Editing a minibinder against a DUF4268 domain-containing protein

The target is a DUF4268 domain-containing protein from Flavobacteriales, possibly a single domain of it: MNDWISFQKKELMMEIHLGEQNMEEELLLFWKKIKLSPEVWKCSDVIEENFWVVAQYQHYIIWYNDIEEGFNISTFSTKHEILEYGASRNELNFAVLQLKTIIQ

The starting design is a 94-residue minibinder: QNPLKEEYKFYLKLYILVEEIIKILFKRRKILEKQKKKNEDNPEESIRLEQGIAILDAMLEWLREFQDKVQERIKELLKKIEKEEKEKEKEKEQ

The two are predicted to dock like this:
Amino acid sequence: MNDWISFQKKELMMEIHLGEQNMEEELLLFWKKIKLSPEVWKCSDVIEENFWVVAQYQHYIIWYNDIEEGFNISTFSTKHEILEYGASRNELNFAVLQLKTIIQ
Amino acid sequence: QNPLKEEYKFYLKLYILVEEIIKILFKRRKILEKQKKKNEDNPEESIRLEQGIAILDAMLEWLREFQDKVQERIKELLKKIEKEEKEKEKEKEQ
């Protein structure tokens, strides 16, 4: 059902937009530097599932866990696989803030 | 040395630490789920594994509630820092 994927992406874009509204100027500039057009990547750690990846910077990605309803930070493989499952319920702005803190 | 910024840095580090603990506990929970499935025919082992999962679920629930409180404090600190910086810029314009 290709309509299911389009519906999930529409809901994801709303979550992204809400997160962007909560970012102060400096954080928003960082987000704009790292954001990707959302892509579906496979995660085989803990759970065998596909998730939307929304950002990449250095060895890190930000991805959305639709089961737990939150954005997570993980490393990834050269085959575009999410290497660490995360169950965080973070809003996007907090995931971006966390990543900015980690790389500094 | 800005005390608000130091408190903000402390809570942000705490937030990240709690995040890592949640990851570790969730992985452990998943291992116990797999072991429980393998031991469906062993009642003693199944009960023991169920108890372990229940304990991990209680810990995870508490940690997520705690992380919400830490996140709320971070939001408060960011607002206070922003307000303080705007007031300093207003004073410089005089």

The binder meets the target with two helices. On the first, Leu12, Tyr15 and Ile16 cover a target helix bearing Phe94, Leu97, Gln98 and Thr101, while Glu19, Phe26, Lys27 and Lys30 reach target loops. On the second, Gln71, Ile74 and Lys75 gather around the target's Phe94, and Arg64 lies against its Arg89.

All structures and outcomes here are computational predictions assessed at the interface, not measurements. Each trial edits the template, the best design so far. Edited positions belong to the binder, and the residues they contact belong to the target.

Trial 1. Y15K/F26Y/Q71R changes Tyr15, which hydrogen-bonds to Asn90 and rests on Phe94, along with Phe26, against Tyr85 and Ala87, and Gln71, against Phe94. The variant ranks worse. It cannot be placed reliably on the target, so no single edit can be blamed.

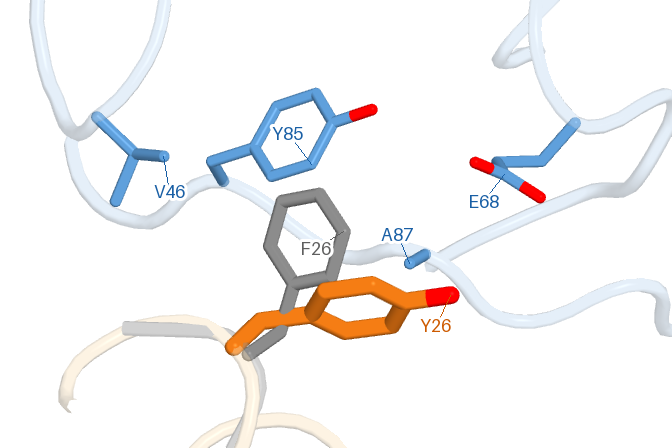
F26Y laid onto the template's pose near Val46, Glu68, Tyr85 and Ala87, with the old side chain gray, the new one orange and target residues blue. Throughout, dashed lines are the polar contacts of just the one model drawn; the discussion ignores those that don't recur across predictions.

Trial 2. In E19N/Q71D/K75Y, Glu19 starts with hydrogen bonds to Ser88 and Asn90, and Gln71 and Lys75 both touch Phe94. Predicted affinity is far lower, and the pose is uncertain. The shorter side chains at 19 and 71 may fall short of their partners.

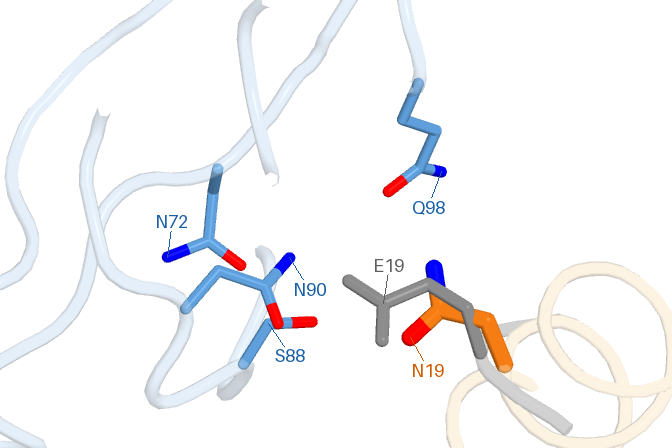
E19N laid onto the template's pose near Asn72, Ser88, Asn90 and Gln98.

Trial 3. E19R/K27L/Q71S replaces the same Glu19 and Gln71, plus Lys27, which forms a salt bridge with Asp45 and lies on Val46. This ranks far worse, with no dependable pose. Arginine cannot accept hydrogen bonds as glutamate does, and leucine cannot form a salt bridge; either could matter.

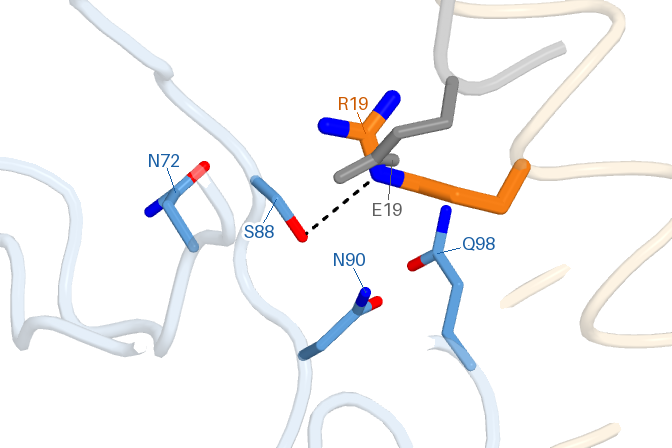
E19R with target residues Asn72, Ser88, Asn90 and Gln98.

Trial 4. F26Y/K30R/I74M alters the side chains resting on Tyr85 and Ala87, on Val46, and on Phe94, respectively. Predicted affinity is lower. Although each edit is chemically conservative, the binder's placement becomes uncertain, leaving no contacts to explain the drop.

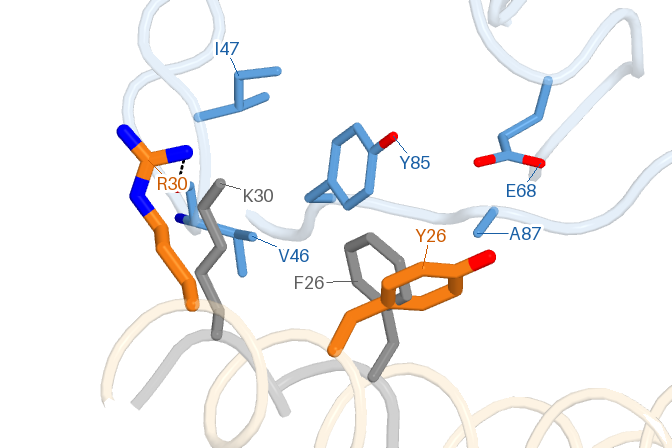
F26Y and K30R with Val46, Ile47, Glu68, Tyr85 and Ala87.

Trial 5. Q71K changes only Gln71, whose partner is Phe94. The design ranks far better and becomes the template. Lys71 still lies against the ring, but also packs against and hydrogen-bonds to Asn90 and forms a salt bridge with Glu91. Lysine probably suits this spot because its hydrocarbon stem can cover the aromatic surface while its charged tip reaches the polar loop. Elsewhere, binder Tyr15 gains contact with Gln98, and Gln67 bonds to Asn90.

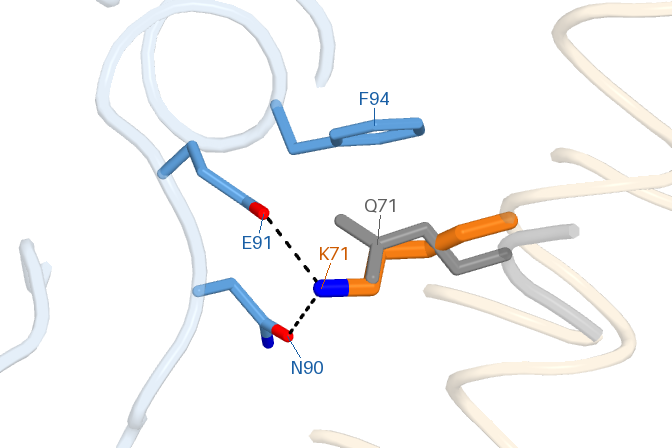
Q71K with Asn90, Glu91 and Phe94.

Trial 6. K75L puts leucine in place of Lys75, which touches Phe94. Predicted affinity is far lower. Leu75 makes no lasting contact, Ile16 leaves Gln98 and Thr101, and Glu19 loses its bond to Asn90. Leucine may lack the reach, though that does not readily explain the losses on the other binder helix.

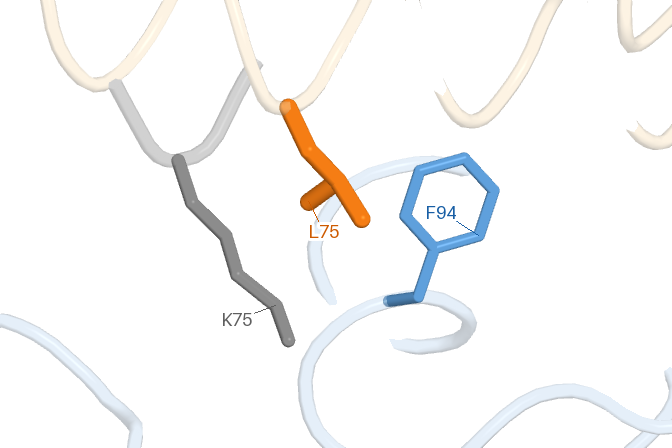
K75L beside the target's Phe94.

Trial 7. Y15E replaces the tyrosine that bonds to Asn90 and lies across Asn90, Phe94 and Gln98. The result ranks far worse. Glu15 makes only a hydrogen bond to Gln98, and Lys71 loses its Glu91 salt bridge and its packing against Asn90. A charged carboxylate is probably a poor neighbor for Phe94 and may unsettle the nearby polar network.

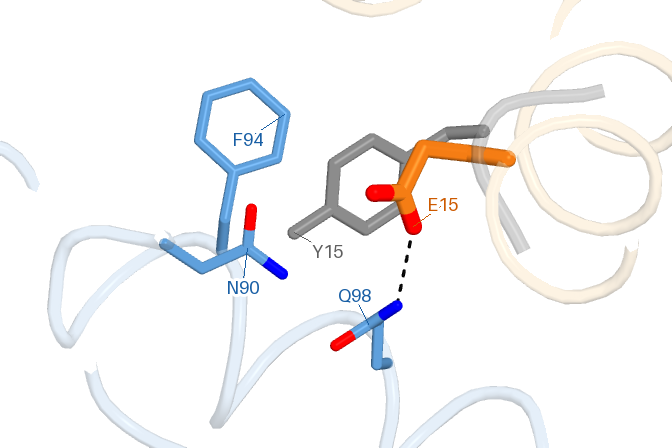
Y15E with Asn90, Phe94 and Gln98.

Trial 8. E19D/K71E/K75F changes Glu19, bonded to Ser88 and Asn90; Lys71, engaging Asn90, Glu91 and Phe94; and Lys75, on Phe94. Predicted affinity is far lower, and no trustworthy pose emerges. Reversing the charge beside Glu91 is a plausible cause, but the other edits may contribute.

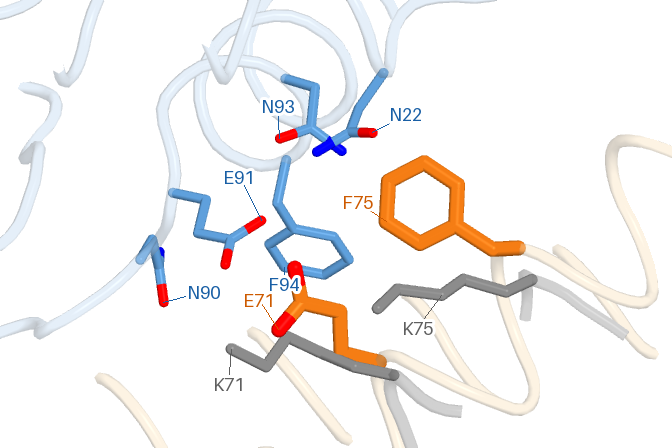
K71E and K75F with Asn22, Asn90, Glu91, Asn93 and Phe94.

Trial 9. K71A trims Lys71, the partner of Asn90, Glu91 and Phe94, to a methyl group. It ranks far worse, and the pose is no longer well defined. Alanine is a good helix former, so the likely cause is the loss of lysine's reach and charge.

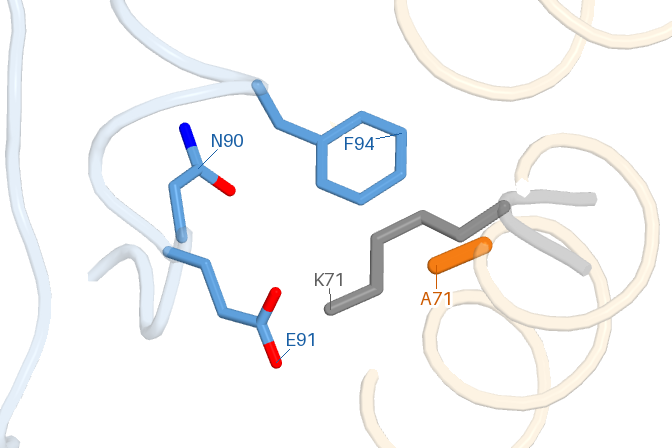
K71A with Asn90, Glu91 and Phe94.

Trial 10. R64W replaces Arg64, which hydrogen-bonds to the Ala87 backbone and lies against Arg89 despite their like charges. Predicted affinity is far lower. Trp64 keeps only the packing on Arg89. The lost backbone bond appears to outweigh any relief from repulsion.

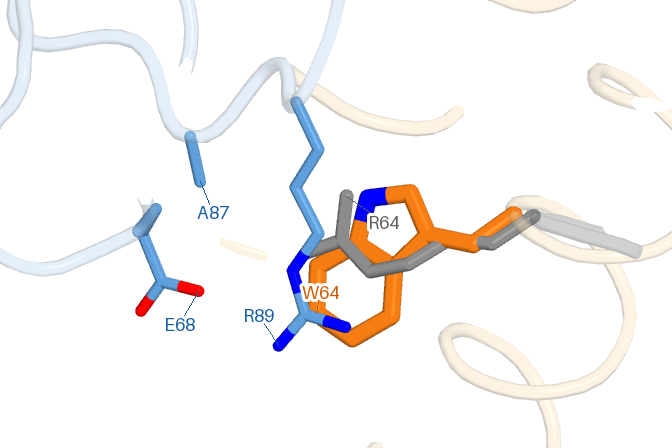
R64W with Glu68, Ala87 and Arg89.

Trial 11. Y8D/E19M/E82A combines peripheral edits, at Tyr8 grazing Leu97 and Glu82 grazing Glu24, with a change to Glu19, bonded to Ser88 and Asn90. The variant ranks far worse and cannot be positioned with confidence. Losing the Glu19 carboxylate is the natural suspect, although this trial does not isolate it.

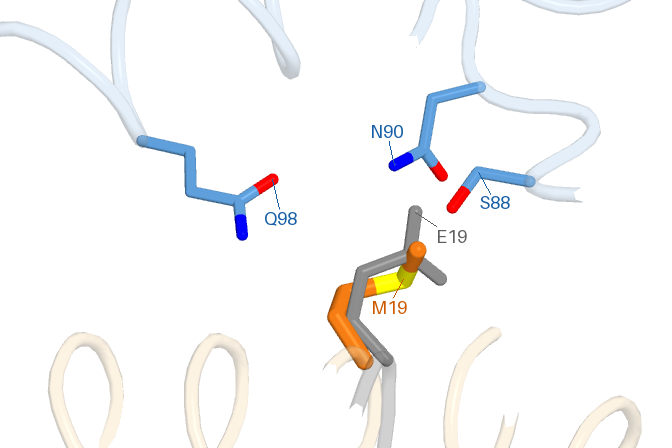
E19M with Ser88, Asn90 and Gln98.

Trial 12. L12Y/K27T/R64M changes Leu12 on Leu97 and Thr101, Lys27 on Asp45 and Val46, and Arg64 on Ala87 and Arg89. Predicted affinity is far lower, with an unreliable pose. Added bulk at 12 and the removal of both positive charges are all possible causes.

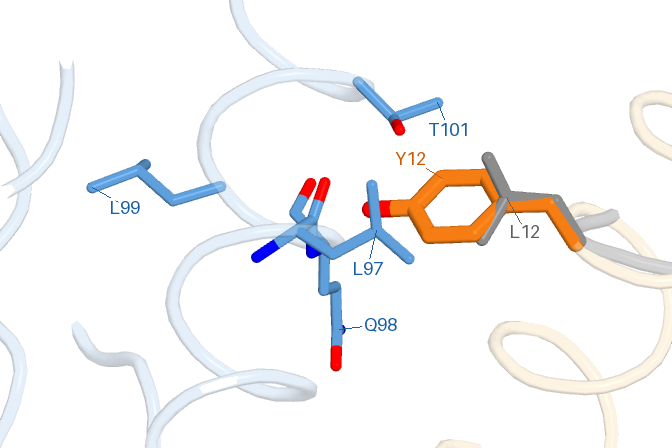
L12Y laid onto the template's pose near Leu97, Gln98, Leu99 and Thr101.

Trial 13. Y15S/F26G/L78Y shrinks Tyr15, on Asn90, Phe94 and Gln98, and Phe26, on Glu68, Tyr85 and Ala87, while enlarging Leu78, which has no regular partner. This ranks better, and all three edits enter the template. Ser15 touches Phe94 and hydrogen-bonds to Gln98, including through the backbone. Gly26 only brushes Tyr85 and Ala87, and Tyr78 reaches Glu24. Binder Ile16, Glu19 and Ile22 gain packing on Ile102, Ser88 and Ala87, respectively, though Gln67 loses its Asn90 bond. Removing the rings may let the first helix settle closer, but the credit belongs to the set.

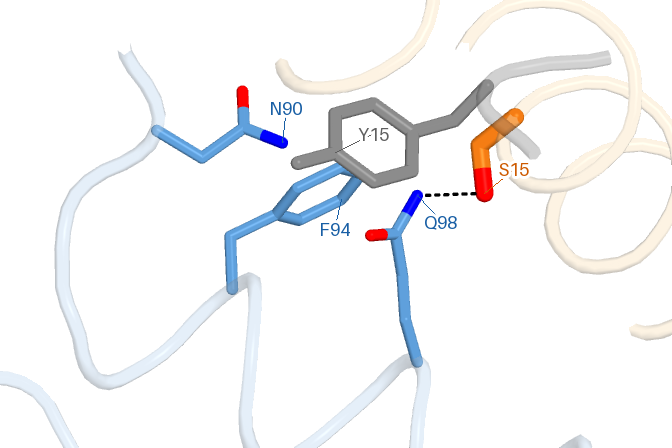
Y15S with Asn90, Phe94 and Gln98.

Trial 14. L12F/E61D/R64H changes Leu12, on Leu97 and Thr101; Glu61, without a steady partner; and Arg64, which contacts Ala87 and Arg89 and here forms a salt bridge with Glu68. Predicted affinity is lower. Phe12 adds Gln98, Asp61 pairs with Arg89, and His64 hydrogen-bonds to Ala87 and Arg89 but gives up Glu68. Ser15 loses its backbone bond to Gln98, Ile16 leaves Thr101, and Glu19 stops packing on Ser88. A looser fit along the first helix may outweigh the new bonds.

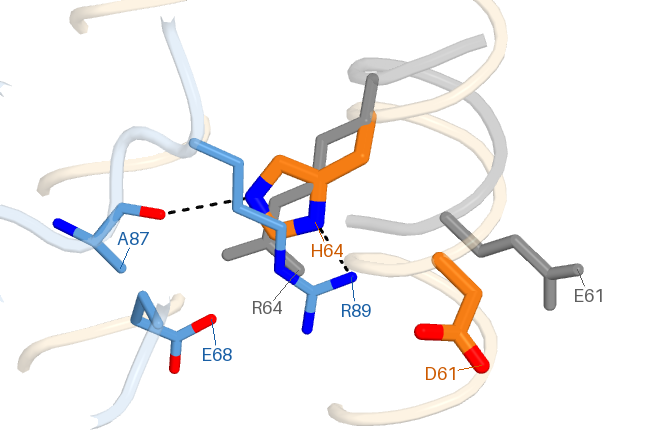
R64H and E61D with Glu68, Ala87 and Arg89.

Trial 15. L12F alone enlarges the leucine lying on Leu97 and Thr101. The design ranks far worse. Phe12 leaves Leu97 and rests on Gln98, Thr101 and Ile102, while Ser15 loses Phe94 and Gln98. New contacts from Lys30 to Glu49 and Lys34 to Ile47 suggest that the ring shifts the whole helix. The drop exceeds that in trial 14, so the companion edits there may have partly compensated.

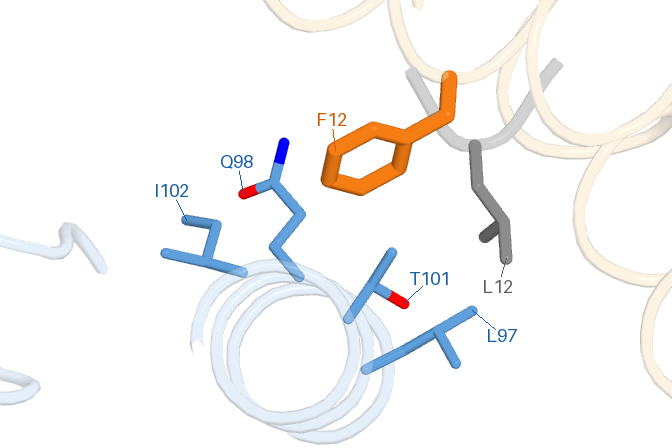
L12F with Leu97, Gln98, Thr101 and Ile102.

Trial 16. R64M/Q67N/K71M replaces Arg64, on Glu68, Ala87 and Arg89; Gln67, on Phe94; and Lys71, on Asn90 and Phe94. Predicted affinity is far lower. Met64 keeps only Arg89 and Met71 only Phe94, while Asn67 trades Phe94 for a bond to Asn90. Ser15 and Glu19 also lose contacts. The methionines preserve some packing but lack charged tips, which probably contributes to the loss.

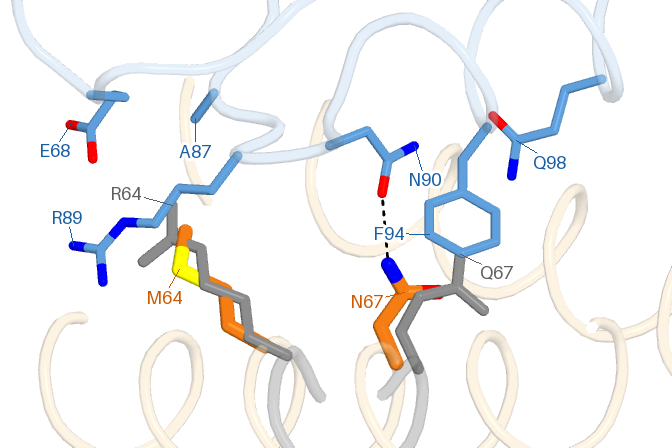
R64M and Q67N with Glu68, Ala87, Arg89, Asn90, Phe94 and Gln98.

Trial 17. L49A shortens Leu49, a second-helix residue with no persistent target contact. The ranking is essentially unchanged, and the template stays. Ala49 is also clear of the target, which likely explains the indifference.

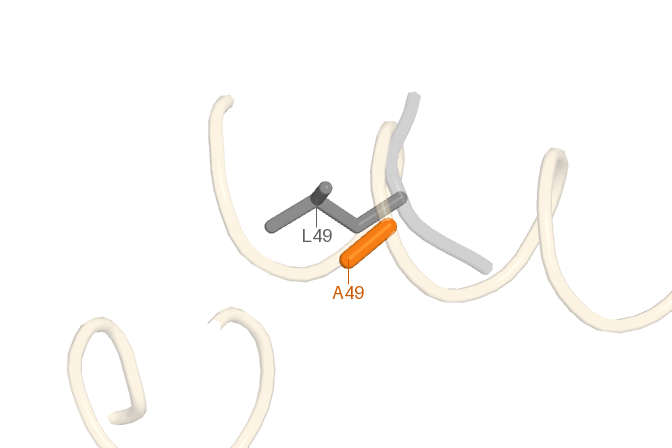
L49A, with no target residue close enough to be drawn.

The best design comes from trial 13 and carries Y15S/F26G/Q71K/L78Y. It ranks far better than the start, and its interface is predicted with confidence.

Final sequence: QNPLKEEYKFYLKLSILVEEIIKILGKRRKILEKQKKKNEDNPEESIRLEQGIAILDAMLEWLREFQDKVKERIKELYKKIEKEEKEKEKEKEQ

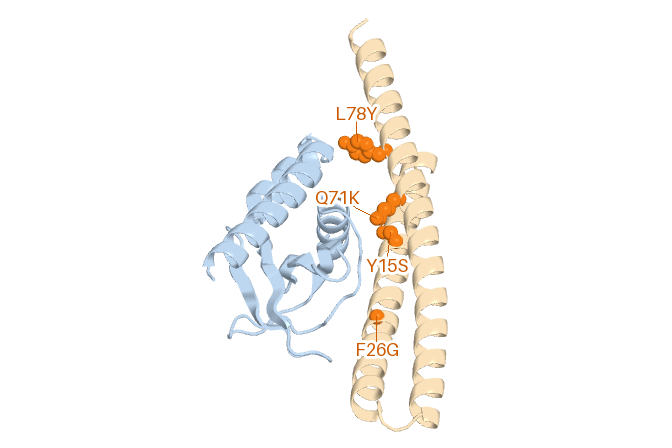
The final complex, with the target pale blue, the binder pale orange and side chains that differ from the start as orange spheres.

The predictions favor a binder that surrounds the target's Phe94 while bonding to the loop just before it. The clearest preference is lysine at binder position 71, long enough to cover Phe94 and reach Asn90. Leu12 and Ile16 supply aliphatic packing along Leu97, Gln98, Thr101 and Ile102. Glu19 bonds to Ser88 and Asn90, and Arg64 to Glu68 and the Ala87 backbone. Lys27 pairs with Asp45. The support for Glu19 and Lys27 comes only from combined edits, as does that for small residues at 15 and 26 together with tyrosine at 78.

The predictions disfavor aromatic bulk at 12, glutamate at 15, tryptophan at 64, alanine at 71 and leucine at 75. More broadly, they argue against trading the long, charged side chains at this interface for hydrophobic ones.